Minibinder design against a putative 3-methyladenine DNA glycosylase

The target, a putative 3-methyladenine DNA glycosylase from Pseudomonadota, or possibly one domain of it: MEPDFSRRLSPAVYRGDAFELAQNHLLGAYLCSEIDGELTAGMITELEVYIGSCDKACHAWPNKKTPRTATMFKPGGCAYVFFVYGMYNQFNVVAGPEGTANAVLIRSLEPVSGLETMMRRRKCENPANLTTGPGKLCQALAVTRREHDGIDLGGNTVWISPGKGGYPFVARPRIGIDYAEEYKDKPWRFYIKDNRFVSKK

The starting 81-residue helical minibinder: MTEAEEKAEREYEAMSPEEKRAQWEETKEYAARNVDNIDLDLDQQLRVAKRLRKFAKDSGDEELLRRAEKIEAQVKRKLAQ

This is the structural model for those sequences.
């Protein structure tokens, strides 16, 4: 059966606890985009949690509101997209109530719909390489900071549809945060167990 | 270049010098620490290192310049292997 991409996660789910959102609602859900008349969708297989109040790896730590991080302080349920290296976008889901700065970075997807479009956009025919990485998945779905930072994830351009839920998952340290002192070893990266569409195990 | 890479390049080149500076001010430390820990191939790593070096030189940040030059040299050595 094809997944139902017409549904959206409940707004209340985004405004609660970031780990509950990540582990129980985002893992196995579908990240979807409809851009230039083309639907692309992937199942979320790997993600990381960042907490602005305490987490030295978080862009907003310690609750620092800057032009870059301002989106993180909006009510949960919007996109926080940032552009790095002058070439890559990275997509985050804002979590928690307004005025808190928590984010869930989406690191990998299993491609589900629009694979021909993804392959064209990335010039890549191997599905295992289309969306396994935060920059790769943004390229595949055509998500950018310029167009999508701050948008509501219940809308029609970029949105998240519920999945089956209940996927067994593995918790591991996050990637690329060796500078984060005691937070570098926190097991705040989650990926679906035994799924091949994970950027790093 | 892929379609996605061309789009990102157009977005970057459309930025004013001031916008490019602000983008790099926000991301320079992440870039300097993570160029080899991210999902970039060696050609992309070289482009990042060259852009970071240009930013460091234009901004007068001597420590960042040394770091960017070290990264560029490391990537060039890997490409030559």
């Amino acid at each position: 059966m094809e997944p139902d991409f017409s549904r959206r996660l409940s707004p209340a789910v985004y405004r609660g606890d970031a780990f509950e959102l990540a582990q129980n609602h985002l893992l196995g859900a579908y990240l979807c985009s409809e851009i230039d008349g083309e639907l692309t969708a992937g199942m979320i297989t790997e993600l990381e949690v960042y907490i602005g109040s305490c987490d030295k790896a978080c862009h907003a730590w310690p609750n620092k509101k800057t032009p870059r991080t301002a989106t993180m302080f909006k009510p949960g349920g919007c996109a926080y997209v940032f552009f790095v290296y002058g070439m890559y976008n990275q997509f985050n889901v804002v979590a928690g109530p307004e005025g808190t700065a928590n984010a869930v970075l989406i690191r990998s997807l299993e491609p589900v719909s629009g694979l021909e479009t993804m392959m064209r956009r990335r010039k890549c025919e191997n599905p295992a390489n289309l969306t396994t990485g935060p920059g790769k998945l943004c390229q595949a779905l055509a998500v950018t900071r310029r167009e999508h930072d701050g948008i509501d994830l219940g809308g029609n351009t970029v949105w998240i549809s519920p999945g089956k839920g209940g996927y067994p998952f593995v918790a591991r340290p996050r990637i690329g945060i060796d500078y984060a002192e005691e937070y570098k070893d926190k097991p705040w990266r989650f990926y679906i167990k035994d799924n091949r569409f994970v950027s790093k195990k | 270049m892929t379609e996605a890479e061309e789009k990102a390049e157009r977005e970057y080149e459309a930025m004013s010098p001031e916008e490019k500076r602000a983008q790099w001010e926000e991301t320079k430390e992440y870039a300097a620490r993570n160029v080899d820990n991210i999902d970039l191939d060696l050609d992309q790593q070289l482009r990042v290192a060259k852009r970071l070096r240009k930013f460091a030189k234009d901004s007068g940040d001597e420590e960042l310049l040394r770091r960017a030059e070290k990264i560029e040299a490391q990537v060039k050595r890997k490409l030559a292997q």

The site centered on target residues F83, V84, Y85, G86, M87 and Y88, a largely hydrophobic stretch running from one strand through a short loop into the next. Around it lay target arginines R68, R120, R121 and R145, and a loop bearing G176 and Y179. The binder engaged this surface with its first three helices and adjoining loops. All structures and changes in binding described here are a model's predictions, not laboratory observations.

Each step mutated the baseline, the best design up to that point, and was compared with it. Mutations always refer to the binder.

Step 1. E63A removed a helix 4 glutamate that had no stable contact with the target. The predicted effect was neutral, and the baseline stayed. A63 was also out of contact, which probably explains the indifference, although binder D39 picked up target P134 and binder I38 lost target Y85.

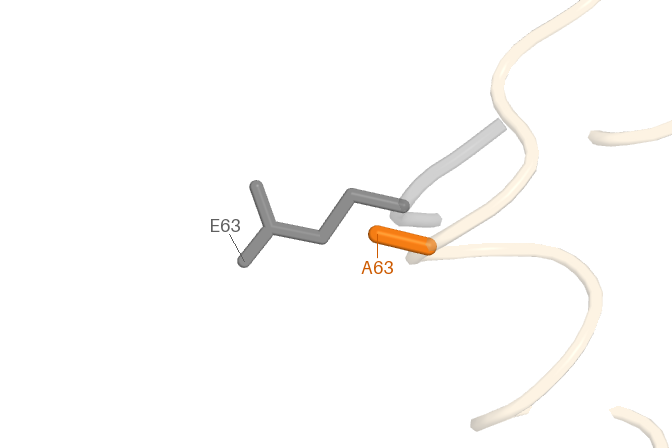
E63A, with no target residue close enough to draw; in the close-ups, old side chains are gray, new ones orange and target residues blue. Here and below, any dashes link polar atoms that lie close in one sampled model; the discussion ignores those that don't recur across predictions.

Step 2. E5K reversed a helix 1 charge that grazed target Q139, while I38K replaced a loop isoleucine resting on target Y85. The pair was expected to hurt badly and was dropped. The variant could not be placed reliably on the target. Added positive charge may suit this arginine-rich site poorly, but neither mutation was tested alone.

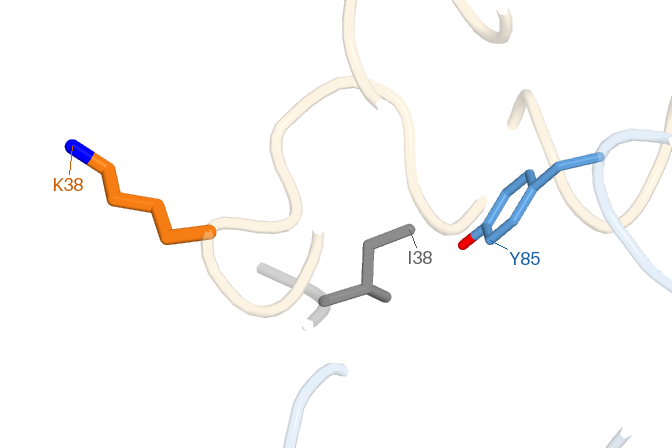
I38K beside target Y85, with the variant laid onto the earlier design's pose.

Step 3. A8K, D39E and V48D came together. A8 in helix 1 had lain against target M87, loop residue D39 had brushed target T132, G133 and K136, and V48 in helix 3 had met target Y85. The variant was expected to be a much weaker binder and was set aside. Its binding geometry was uncertain. Burying charges at two hydrophobic contacts is a plausible cause, since charged groups are costly to take out of water.

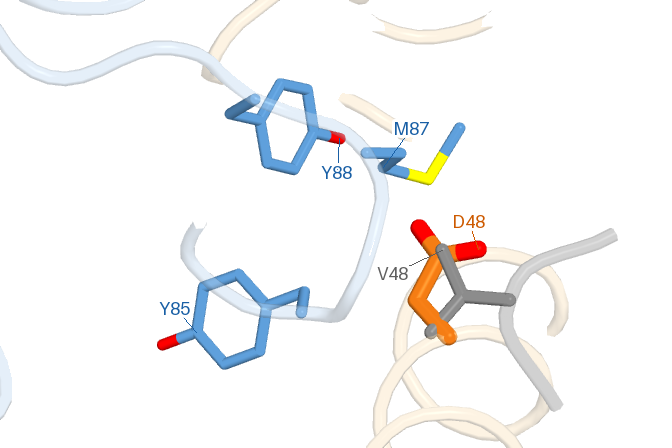
V48D with target Y85, M87 and Y88.

Step 4. E5T, N34I and Q44W altered all three interface helices. E5 had skimmed target Q139, N34 had hydrogen-bonded to the backbone of target G176, and Q44 had leaned on target Y88. The predicted effect was strongly negative, leaving the baseline in place. No dependable complex emerged. Isoleucine cannot make a side-chain hydrogen bond and tryptophan might crowd Y88, but their shares could not be separated.

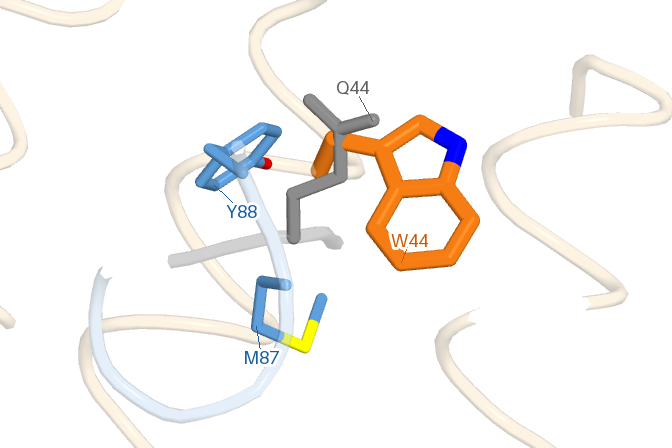
Q44W with target M87 and Y88.

Step 5. E26D shortened a helix 2 glutamate that formed a salt bridge with target R145, lay against target R68 and hydrogen-bonded to it through the backbone. This was expected neither to help nor to hurt, and was not adopted. D26 kept only the packing on R68, while binder E3 and A4 lost contacts with target R121. The salt bridge therefore seemed dispensable in this background.

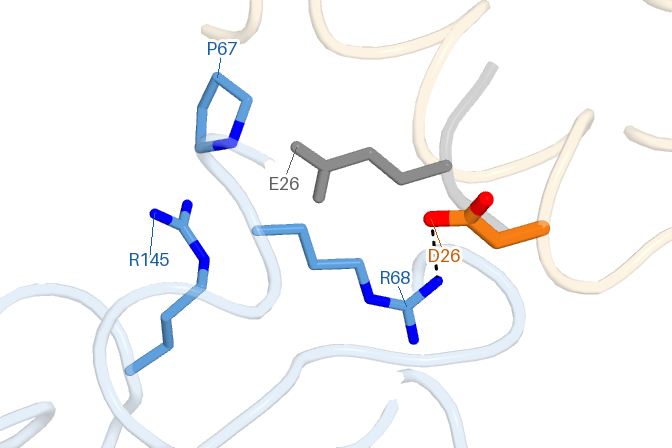
E26D with target P67, R68 and R145.

Step 6. E3Y replaced a helix 1 glutamate that paired with target R120 and rested against target R121. The variant was expected to be a weaker binder, so E3 stayed. Tyrosine made a hydrogen bond to target D36 instead, apparently a poor exchange for a negative charge beside two arginines.

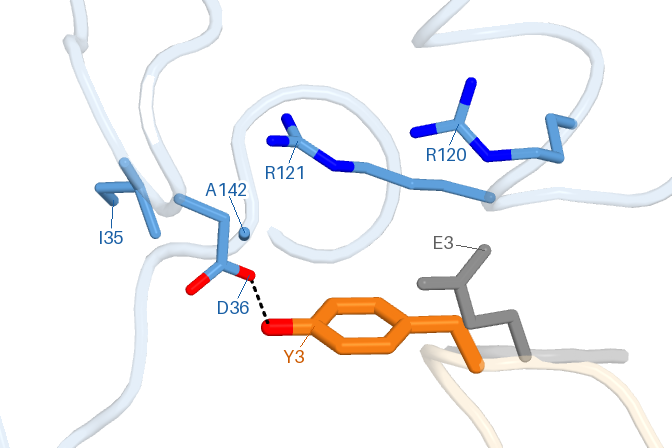
E3Y with target D36, R120, R121 and neighbors.

Step 7. A8R put a long, positive side chain where alanine had touched target M87. It was expected to hurt and was discarded. The model found no convincing placement. As a single mutation, it suggested that position 8 has little tolerance for bulk, positive charge or both, consistent with the A8K variant in step 3.

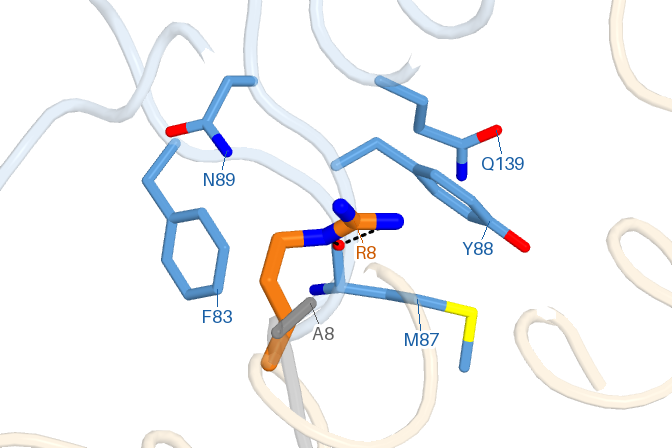
A8R with target F83, M87, Y88 and neighbors.

Step 8. A4K was combined with E26D and R33K. A4 in helix 1 had touched target Q139 and shared a backbone hydrogen bond with target R121. In helix 2, E26 had engaged target R68 and R145, and R33 had lain along target Y179. The predicted effect was negative, and none was retained. The docking was unresolved. Since E26D alone had been neutral, suspicion fell more on the others, particularly a new lysine near target R121 and R122.

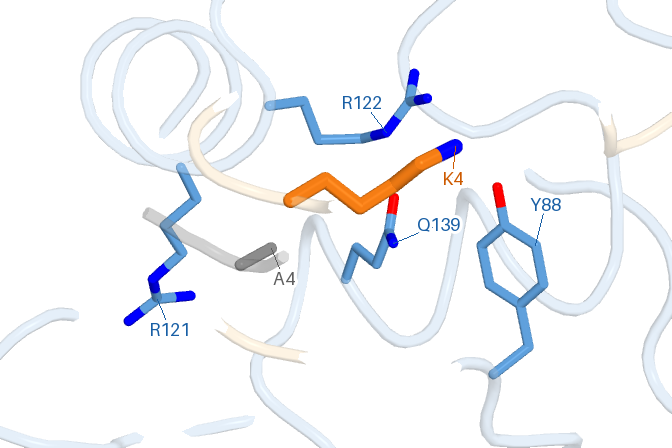
A4K with target R121, R122 and Q139, with the variant laid onto the earlier design's pose.

Step 9. A4Q, Y12R and Q44Y changed A4, next to target R121 and Q139; Y12, a helix 1 ring against target F83 and G86; and Q44, against target Y88. Together they were expected to hurt severely, and the baseline stood. There was no trustworthy structure to explain why. A larger residue at 4 and an aromatic at 44 had each appeared in an earlier losing combination, though neither was isolated.

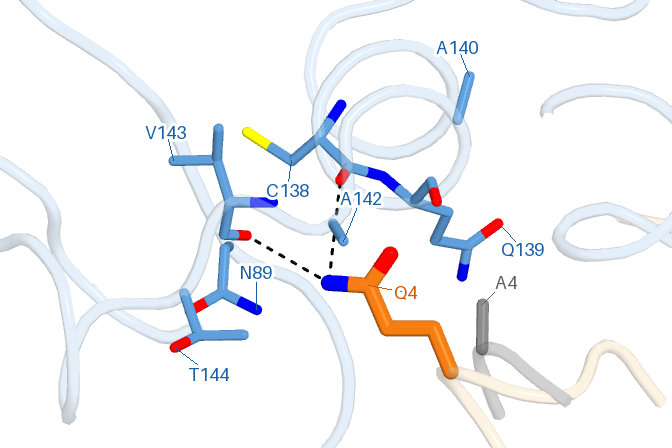
A4Q with target N89, Q139, A142 and neighbors.

Step 10. R33K, N34H and R47F changed the helix 2 residues contacting target Y179 and G176, respectively, and a helix 3 arginine lying on target M87. This design was expected to be a much stronger binder and became the baseline. K33 stayed on Y179, and H34 preserved the hydrogen bond to the G176 backbone while also packing against Y179. F47 only grazed M87 and Y88. Elsewhere, binder T2 gained a hydrogen bond to target Q139, while binder W24 lost target Y85 and binder A4 lost its bond to target R121. Histidine's combination of a ring and a hydrogen-bonding group may have helped, as may the reduced positive charge, but the credit belonged to the set.

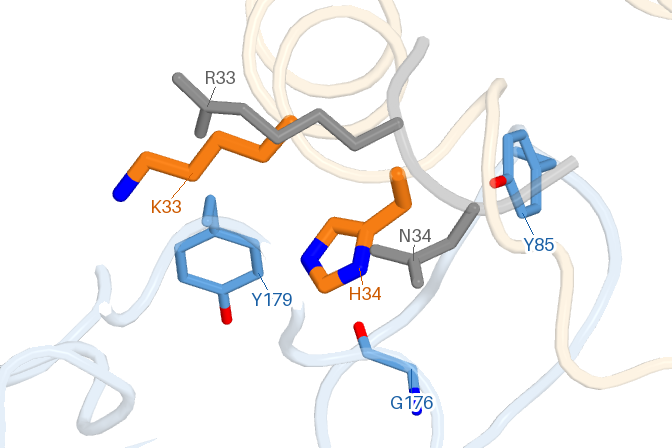
N34H and R33K with target Y85, G176 and Y179.

Step 11. K54R exchanged one basic residue for another at a helix 3 position with no persistent target contact. The predicted effect was negative, so lysine remained. R54 made no lasting contact either, but binder E11 lost a salt bridge with target R146. Any effect was presumably indirect.

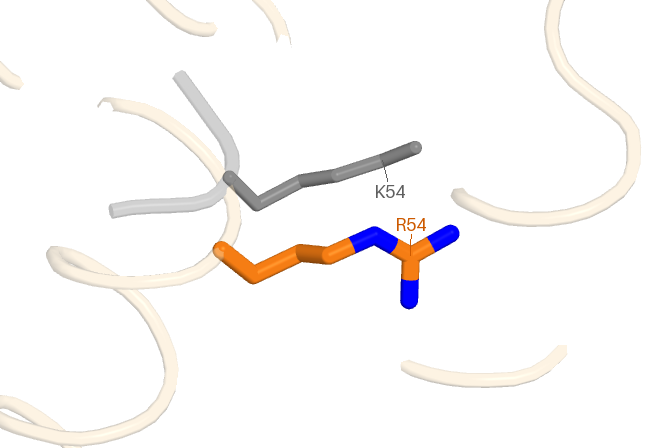
K54R, with no target residue close enough to draw.

Step 12. T27G and Y30W changed adjacent turns of helix 2, where T27 had rested on target Y85 and Y30 on target V84 and Y85. The result was expected to be a far weaker binder and was rejected. W30 kept the tyrosine's partners, but G27 hardly reached Y85, and binder E26 lost its salt bridge to target R145. Glycine may have left a gap and loosened the helix, although the larger ring could also have contributed.

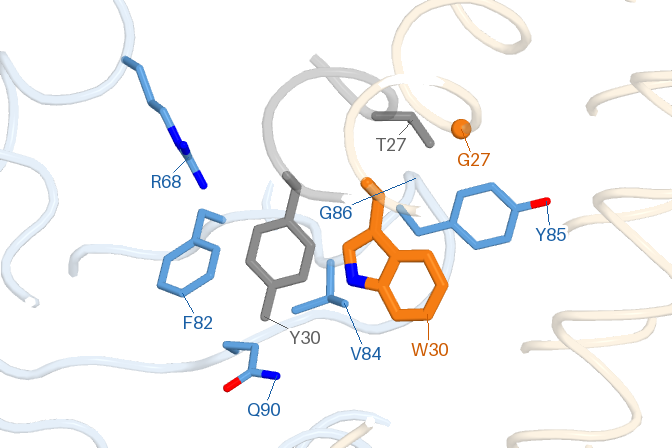
Y30W and T27G with target V84, Y85 and neighbors.

Step 13. L52F enlarged a helix 3 leucine in marginal contact with target Y85. The mutation was expected to hurt and was not kept. F52 had no stable target contact, though binder Q23 gained one with target G86. The ring may have disturbed packing within the binder; the interface contacts alone did not explain the loss.

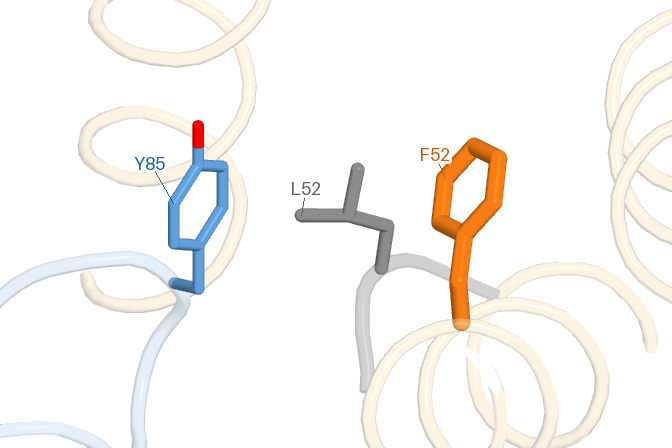
L52F beside target Y85.

Step 14. Q44M replaced the helix 3 glutamine lying against target Y88. It was expected to help and was carried forward. M44 packed against both Y88 and target K136. Binder E5 and T27 gained hydrogen bonds to target Q139 and the G86 backbone, and binder E29 gained a salt bridge with target R68, while binder E3 lost packing on target R120. A flexible, nonpolar chain probably fitted between the tyrosine ring and the lysine's hydrocarbon stem, perhaps more easily than the rigid rings in steps 4 and 9.

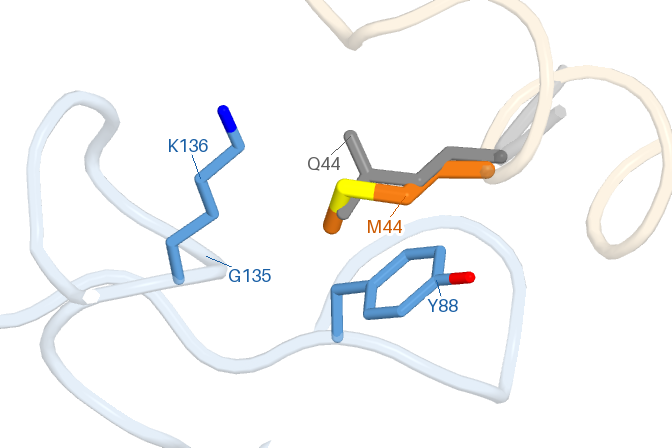
Q44M with target Y88, G135 and K136.

Step 15. I38M changed the loop residue on target Y85, and R67W a helix 4 residue with no steady hold on the target. The predicted effect was positive, and both entered the baseline. M38 still lay against Y85, W67 remained out of contact, and the new hydrogen bonds from binder E5 and T27 disappeared. The contacts did not account for the gain; methionine's flexibility or the removal of a positive charge might have contributed.

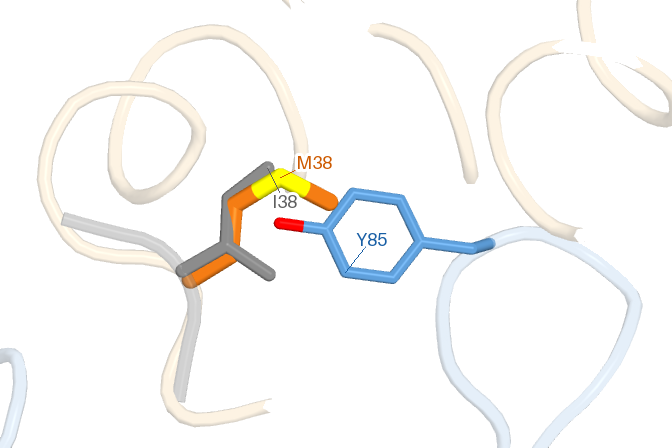
I38M beside target Y85.

The best design overall carried R33K, N34H, I38M, Q44M, R47F and R67W. It was expected to be a much stronger binder than the start, and its interface was modelled with confidence.

Its sequence: MTEAEEKAEREYEAMSPEEKRAQWEETKEYAAKHVDNMDLDLDMQLFVAKRLRKFAKDSGDEELLRWAEKIEAQVKRKLAQ

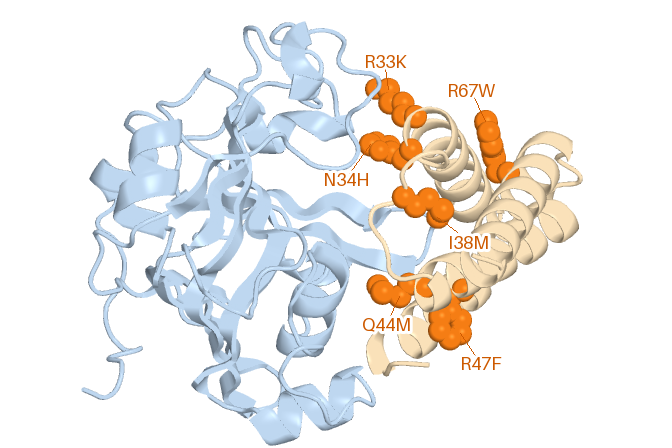
The final complex, with the target pale blue, the binder pale orange and side chains that differ from the start as orange spheres.

The predictions favored close, uncharged packing around target Y85 and Y88, supplied by binder T27, Y30, M38, L40, M44 and V48. Methionine at 44 had the clearest individual support, and a small alanine at 8 suited target M87. At target G176 and Y179, the favored arrangement was binder K33 with H34, a ring able to hydrogen-bond, introduced alongside F47. Acidic binder residues complemented the basic rim: E3 with target R120, E11 with R146, E26 with R145, D39 with R107 and D41 with K136. Of these, E3 appeared worth preserving, while position 26 tolerated aspartate.

The predictions argued against tyrosine at binder position 3, arginine at 8 or 54, and phenylalanine at 52. With less certainty, because the mutations came in combinations, they also disfavored charges at 38 or 48, larger residues at 4, aromatics at 44, and glycine at 27 paired with tryptophan at 30.